Target, a Cro/C1-type HTH DNA-binding domain-containing protein from Clostridia: MENKMSETIKLVMVKRDMNGKDIADALGCSTQAVYANFKKNAWNETQLRKIAEKLNCELEIGFKLKDTDERF

Starting design, a 92-residue minibinder: SNLFRFVSTLDKKVSKKEVPNLAKKVVKQAIEEWKKAGGKAPLILIDFHYKLLNGEKEDVFIIIDMDKKKVYIFDEDEPLQKIEKELEKLIN

Modelled complex:
């Protein structure tokens, strides 16, 4: 089972020695808002792209069709 | 795996002022279990669950980097953030 997105972000933050303030700066919001998103695992694509840029990562989001295994 | 996962859930309600000492206990337990498992994973992920006196459920993630000897607390709550330095002293 893959990690939830919030857990994945935290693991990369550890790798980059970053904290919630670094994410808040990247998103242009409060640290309180960042931690609320962590708890709800509530991230939109725009936020994920800003976080990936801050963490110097490539973001991969896609769909795989269950019946054909096609990826988009 | 490069990750050792430890889950701790308290069955009773606790006050906010108790949480820092409980976190220290949980970190000690996680490190002991990590050692029993061979002590090789560079990261310990602690999933700490508790309930406040008002009934509110809290999920706190603590990650220990055993190579850097650093503790990362993913919670905005001031009492927990204050003790990162103290928690790092538990790493030997």
């Amino acid at each position: 089972m893959e990690n939830k997105m919030s857990e994945t972000i935290k693991l990369v933050m550890v790798k980059r020695d970053m904290n919630g303030k670094d994410i808040a700066d990247a998103l242009g919001c409060s640290t309180q808002a960042v931690y609320a998103n962590f708890k709800k695992n509530a991230w939109n694509e725009t936020q994920l792209r800003k976080i990936a840029e801050k963490l110097n990562c490539e973001l991969e989001i896609g769909f795989k069709l269950k019946d054909t295994d096609e990826r988009f | 795996s490069n990750l050792f996962r430890f889950v701790s859930t308290l069955d009773k309600k606790v006050s906010k002022k108790e949480v820092p000492n409980l976190a220290k206990k949980v970190v000690k337990q996680a490190i002991e279990e990590w050692k029993k498992a061979g002590g090789k994973a560079p990261l310990i992920l602690i999933d700490f669950h508790y309930k406040l006196l008002n009934g509110e459920k809290e999920d706190v993630f603590i990650i220990i980097d055993m190579d850097k000897k650093k503790v990362y607390i993913f919670d905005e709550d001031e009492p927990l953030q204050k003790i990162e330095k103290e928690l790092e002293k538990l790493i030997n």

The site is largely helical. Target L11, M13 and V14 form a nonpolar patch with the long side chain of K10, and binder F61, I63, Y72 and F74 cover it. Around it, target E7, D17 and K39 offer salt bridges, while target Y35 meets a binder loop. Every structure and binding effect described here is computed, not measured.

Each design mutates the best one so far, called the parent.

## Design 1: I73V

Does I73V affect how the binder binds the target?

Prediction: It doesn't appear to. This strand 4 residue only grazes target Y35, with or without its extra carbon. Elsewhere, binder Q81 gains a hydrogen bond to that tyrosine, and binder I63 loses contact with target L11. The starting design remains the parent.

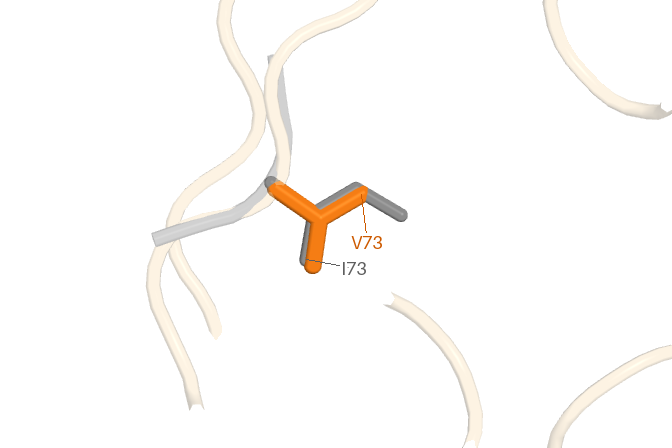
I73V, with the old side chain gray and the new one orange; target residues, blue in close-ups, are too distant to appear here. The close-ups each come from a single predicted structure, whose polar contacts are dashed; the discussion ignores those that don't recur across predictions.

## Design 2: Y50F

Does the Y50F variant hold the target more tightly?

Prediction: Seemingly yes. Neither ring on strand 2 touches the target steadily, so removing the hydroxyl probably acts indirectly. Binder L45 now reaches target L11, and binder K68 hydrogen-bonds to the backbone of target V14 and K15. Y50F is carried forward.

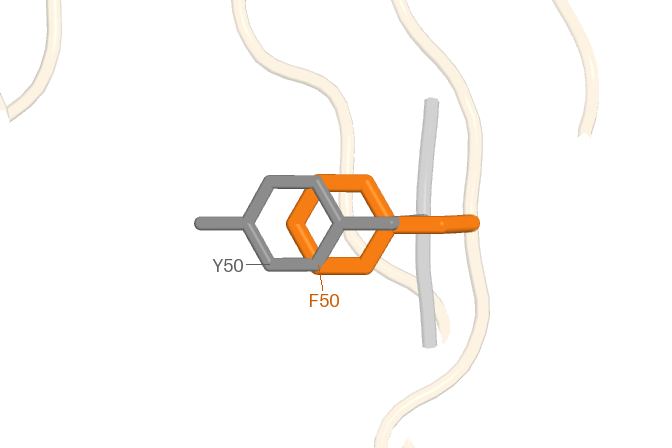
Y50F, with no target residue near enough to draw.

## Design 3: D75E

Does D75E weaken or strengthen binding?

Prediction: It weakens it. In this parent, binder loop residue D75 only brushes target Y35. The longer glutamate forms a salt bridge with target K39, but binder L3 and L45 lose target L11, and binder F61 loses target K10. That packing may be worth more than the charge pair. D75 stays.

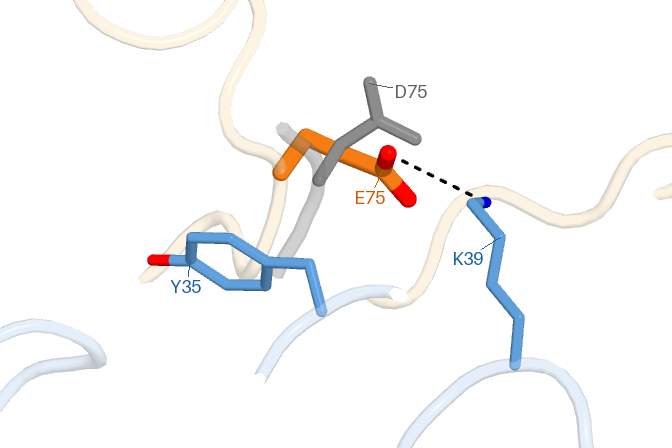
D75E beside target Y35 and K39.

## Design 4: F74L

Is F74L likely to make the binder stickier?

Prediction: No, likely far less sticky. From its loop, binder F74 lies against target K10, M13 and V14. Leucine keeps the first two and adds a backbone hydrogen bond to K10, but seems too small to reach V14. Design 2's new contacts also vanish, and binder D47 approaches the like-charged target E7. F74 stays.

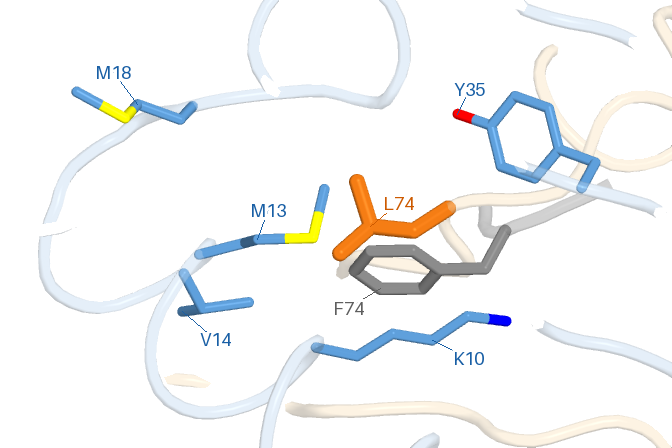
F74L among target K10, M13, V14, M18 and Y35.

## Design 5: L45Y

What would you expect L45Y to do to binding, if anything?

Prediction: Probably strengthen it. On strand 2, tyrosine preserves leucine's packing against target E7 and L11 and adds a hydrogen bond to target E2. The benefit plausibly comes from reaching a polar partner without sacrificing nonpolar contact. L45Y joins Y50F in the parent.

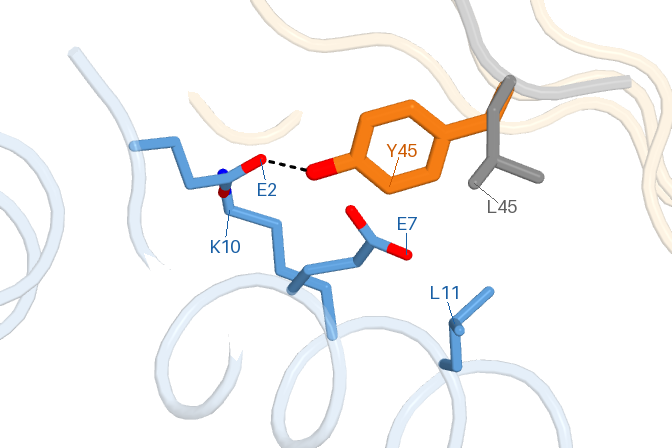
L45Y with target E2, E7, K10 and L11.

## Design 6: K25E

Does K25E have any effect on binding?

Prediction: Apparently not. Neither side chain at this helix 1 position makes lasting contact with the target, which may be why even a charge reversal is tolerated. The parent is unchanged.

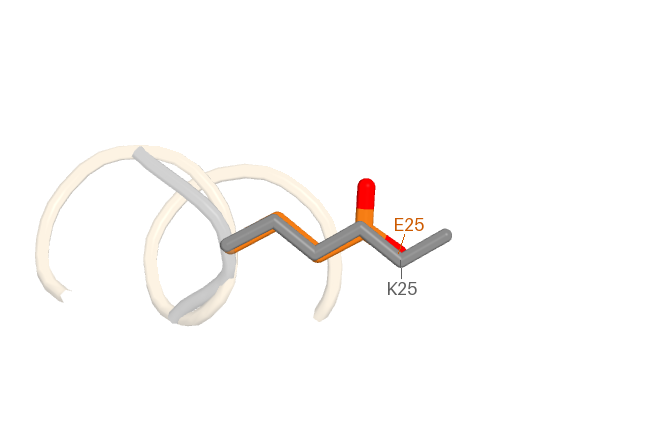
K25E, with no target residue in drawing range.

## Design 7: F61E

Does F61E tighten the binder's grip?

Prediction: Seemingly not; its grip loosens. On strand 3, binder F61 rests against target E2 and K10. Glutamate forms a salt bridge with that lysine but sits near the negative target E7, and binder Y45 loses its hydrogen bond to target E2. Repulsion and lost contacts probably outweigh the bridge. F61 stays.

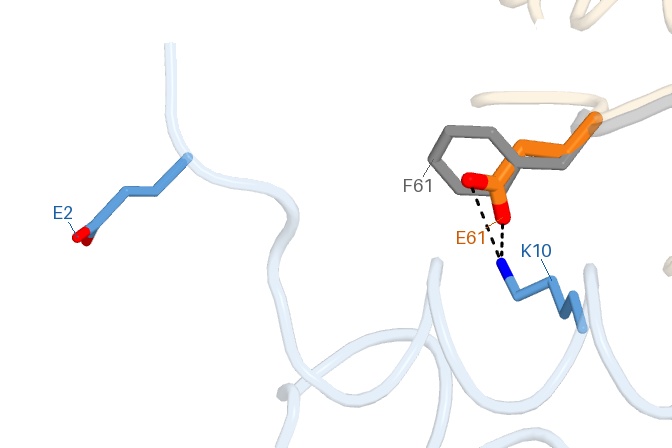
F61E beside target E2 and K10.

## Design 8: F61Y/F74T

Does F61Y/F74T weaken or strengthen binding?

Prediction: It weakens it greatly. Binder Y61 loses target E2 and scarcely meets K10, while the small T74 keeps target K10 and M13 but misses V14. New salt bridges from binder D75 and E76 to target K10 and K39 apparently cannot compensate. The missing V14 contact echoes F74L, though either mutation could contribute. Neither is kept.

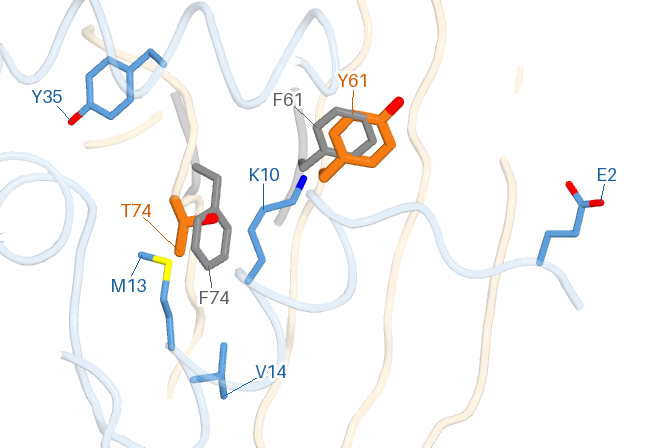
F61Y/F74T with target E2, K10, M13, V14 and Y35.

## Design 9: Y72S

Is Y72S likely to make the binder stickier?

Prediction: No, likely less sticky. On strand 4, binder Y72 does two jobs, covering target V14 and hydrogen-bonding to target D17. Serine also has a hydroxyl but seems too short for either job, leaving only a faint touch on V14. Y72 stays.

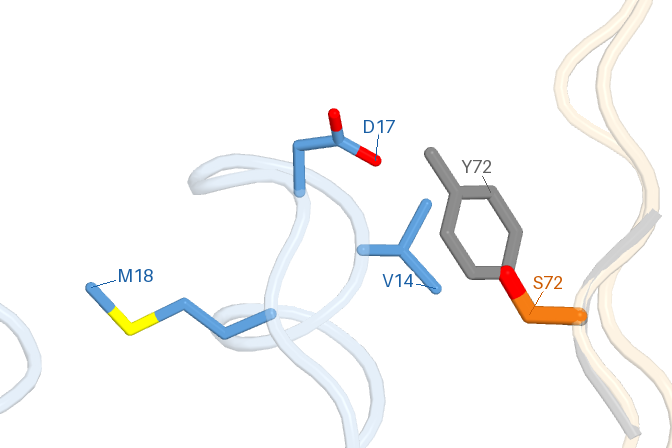
Y72S near target V14, D17 and M18.

## Design 10: F74D

What, if anything, should F74D do to binding?

Prediction: Probably weaken it severely. The binder can no longer be placed reliably on the target, so there are no new contacts to read. A short, charged side chain is presumably a poor substitute for a ring spanning target K10, M13 and V14. The parent stands.

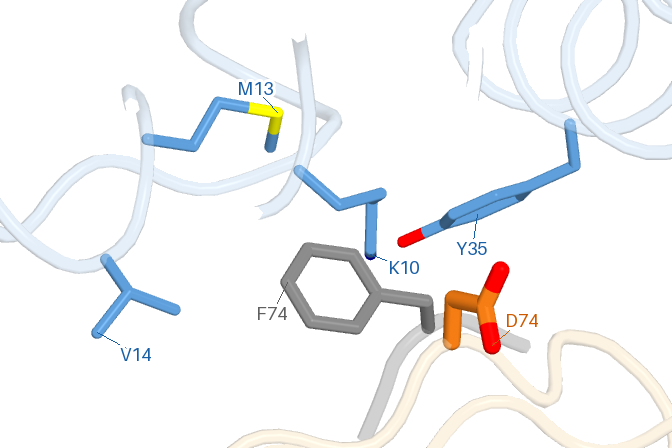
F74D with target K10, M13, V14 and Y35.

## Design 11: D59L/F61Y

Does D59L/F61Y affect binding?

Prediction: It doesn't appear to. On strand 3, binder L59 grazes target K39, where aspartate has no steady contact, and Y61 keeps target K10 but loses E2. Binder E76 gains a salt bridge with target K39, while binder I63 loses target L11. Neither mutation is kept, but the tolerance of F61Y here suggests that F74T is the main problem in design 8.

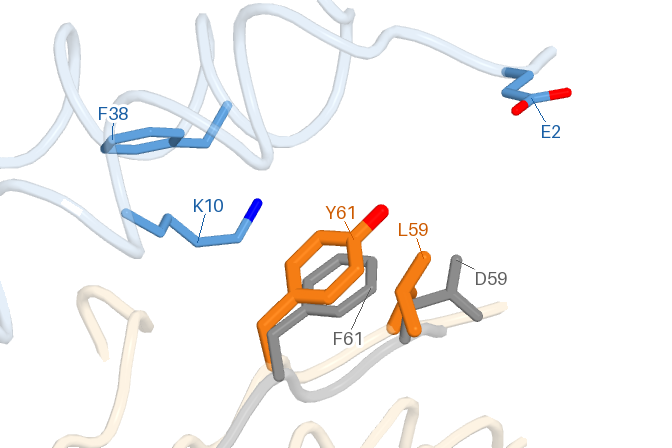
D59L/F61Y near target E2, K10 and F38.

## Design 12: R5E/Q81N

Does the R5E/Q81N variant hold on more tightly?

Prediction: Seemingly not; its grip loosens sharply. On strand 1, binder R5 forms a salt bridge with target E7. Glutamate touches target M1 but puts like charges together in place of that pair. On helix 2, N81 loses glutamine's slight contact with target Y35, and binder F74 also slips off target V14. Charge reversal is the likelier cause, though it is not tested alone. Neither mutation is kept.

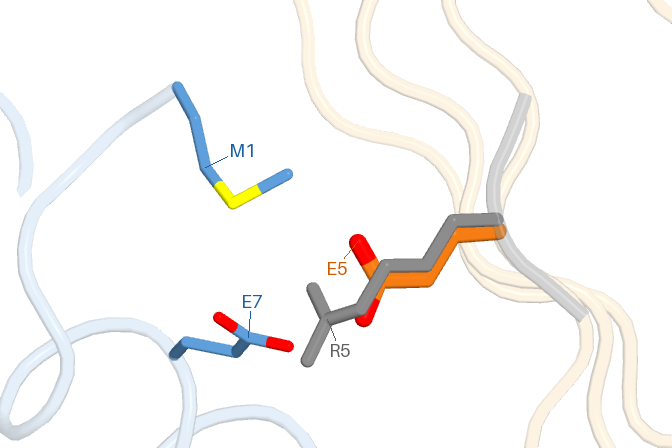
R5E beside target M1 and E7.

## Design 13: D59F/K70M

Does D59F/K70M weaken or strengthen binding?

Prediction: It weakens it. On strand 4, binder K70 forms a salt bridge with target D17, which neutral methionine cannot do. Binder F59 adds only a glancing contact with target K39. The lost bridge is a plausible cause, but the two effects cannot be separated. The parent stands.

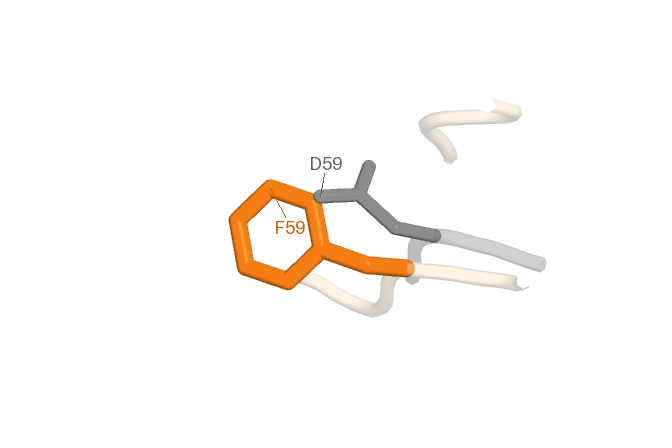
D59F, with no target residue close enough to show.

## Design 14: K70G/F74I

Is K70G/F74I likely to make the binder stickier?

Prediction: No, likely much less sticky, and the modelled placement is unreliable. The pair removes both the charge facing target D17 and the ring covering target K10, M13 and V14. Either loss could matter, and neither mutation is kept.

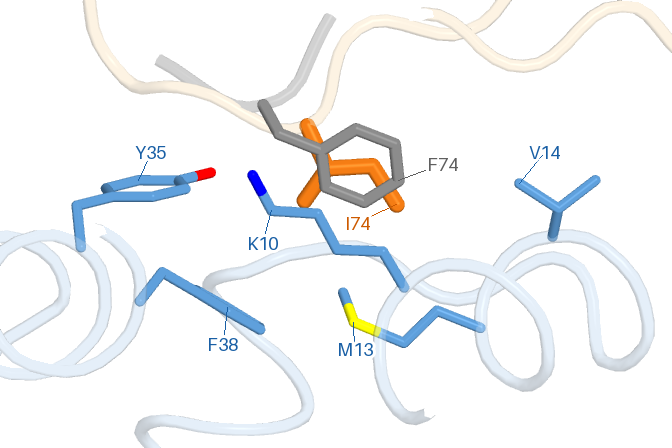
F74I among target K10, M13, V14, Y35 and F38.

## Design 15: R5W/F74I

What would you expect R5W/F74I to do to binding?

Prediction: Probably weaken it greatly. Again no dependable arrangement of the complex emerges. Tryptophan cannot replace arginine's salt bridge with target E7, and branched isoleucine may fit the nonpolar patch less well than a flat ring. Their separate costs are unknown, and the parent stands.

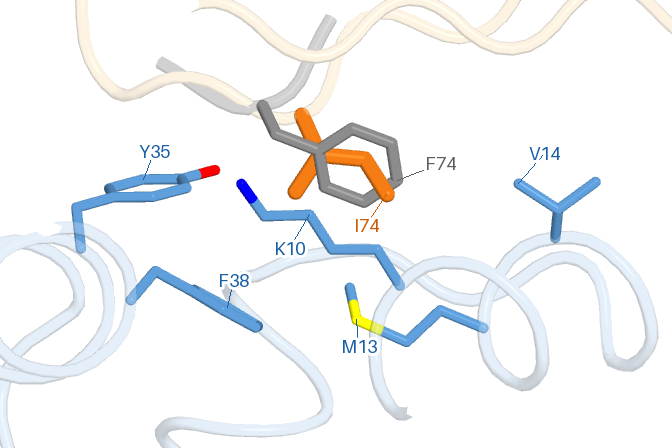
F74I with target K10, M13, V14, Y35 and F38.

## Design 16: I73V/L87A

Does I73V/L87A affect binding?

Prediction: It seems to: binding improves. Binder position 73 still only skims target Y35, and position 87, on helix 2, has no steady target contact before or after. The contacts do not explain the gain. I73V alone changes little in design 1, hinting at L87A or the combination, although that test uses a different parent. Both are carried forward.

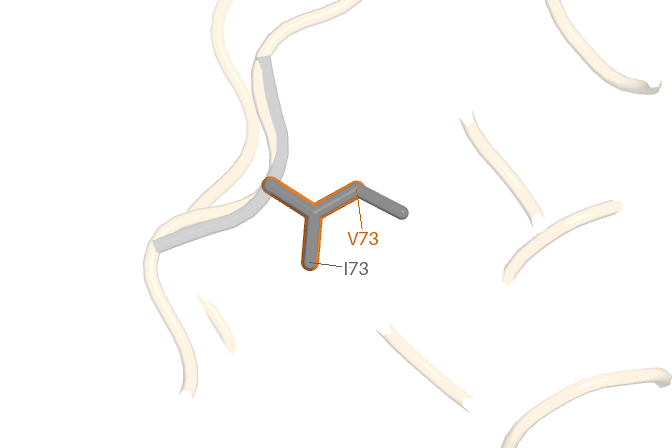
I73V, with no target residue near enough to draw.

## Design 17: E76M

Does E76M give a tighter hold on the target?

Prediction: Seemingly not; the hold loosens. In the binder loop, methionine keeps glutamate's contact with target Y35 and adds target Q32. Meanwhile, binder Y45 gains a hydrogen bond to target K10 but leaves target L11, possibly a poor trade. E76 stays.

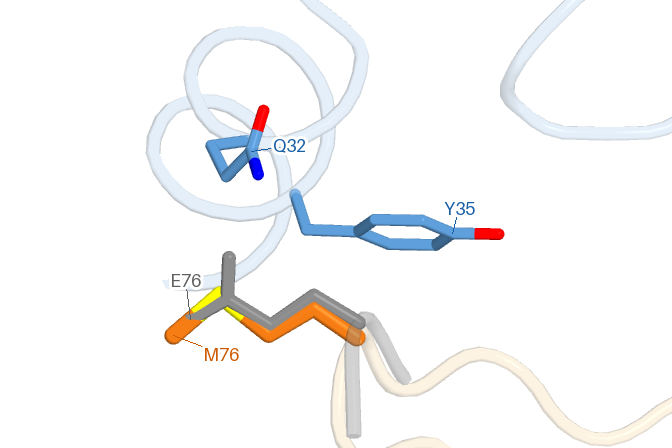
E76M beside target Q32 and Y35.

## Design 18: I63Y/D75L

Does I63Y/D75L weaken or strengthen binding?

Prediction: It weakens it. On strand 3, binder Y63 retains isoleucine's contacts with target K10, L11 and V14 and hydrogen-bonds to target E2. Binder L75, like aspartate, hardly meets target Y35. Despite some gains elsewhere, binder Y45, E58 and F61 lose target L11, K39 and K10, respectively. The larger ring may displace its neighbours, but neither mutation is tested alone. Both are dropped.

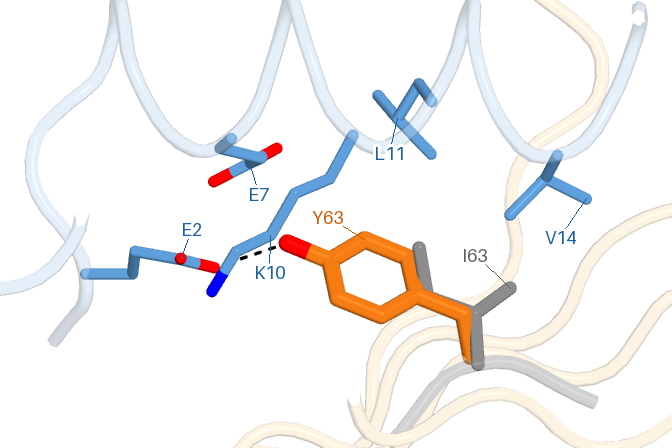
I63Y with target E2, E7, K10, L11 and V14.

## Design 19: D75E

Is D75E likely to make the current parent stickier?

Prediction: No, likely less sticky. As in design 3, a light touch on target Y35 gives way to a salt bridge with target K39, and packing suffers: binder Y45 loses target L11, and binder F74 loses target V14. The repetition suggests that this bridge draws the binder off the nonpolar patch. D75 stays.

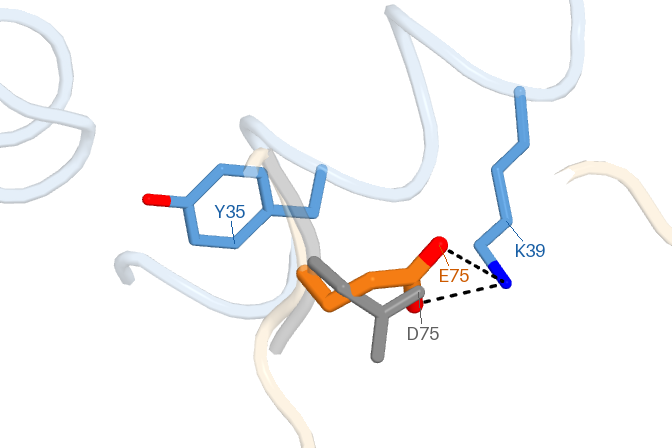
D75E near target Y35 and K39.

## What the predictions favor

Design 16, carrying L45Y/Y50F/I73V/L87A, is the best overall and is predicted to bind far better than the start: SNLFRFVSTLDKKVSKKEVPNLAKKVVKQAIEEWKKAGGKAPLIYIDFHFKLLNGEKEDVFIIIDMDKKKVYVFDEDEPLQKIEKEAEKLIN

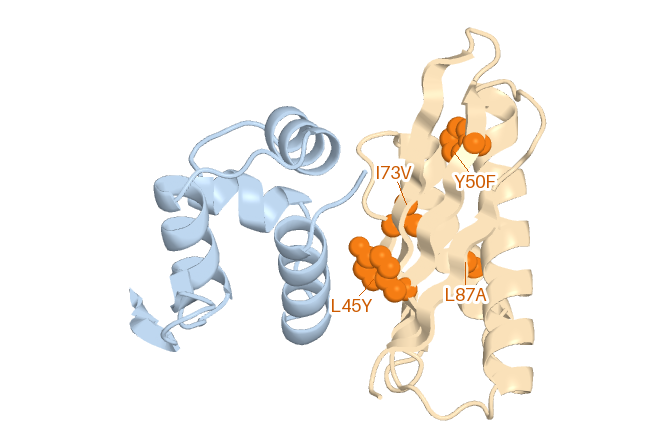
The final complex, with the target pale blue, the binder pale orange and side chains that differ from the start as orange spheres.

The predictions favor close coverage of target K10, L11, M13 and V14. Phenylalanine at binder position 74 is the clearest preference, since every design replacing it fares far worse. The favored binder also has nonpolar L3 and I63 against target L11, an aromatic ring at 61 against target K10, and tyrosines at 45 and 72 that both pack and hydrogen-bond, reaching target E2 and D17, respectively.

Around this patch, the models favor complementary charges: binder R5, K70 and E58 opposite target E7, D17 and K39. Binder K68 hydrogen-bonds to the backbone of target V14, and the loop does best keeping D75 and E76. Binder F50 and the V73/A87 pair seem to help indirectly.

The predictions argue against shrinking binder residues 72 or 74, placing negative charge near target E7, and accepting a new salt bridge or hydrogen bond at the cost of packing against target L11 or V14.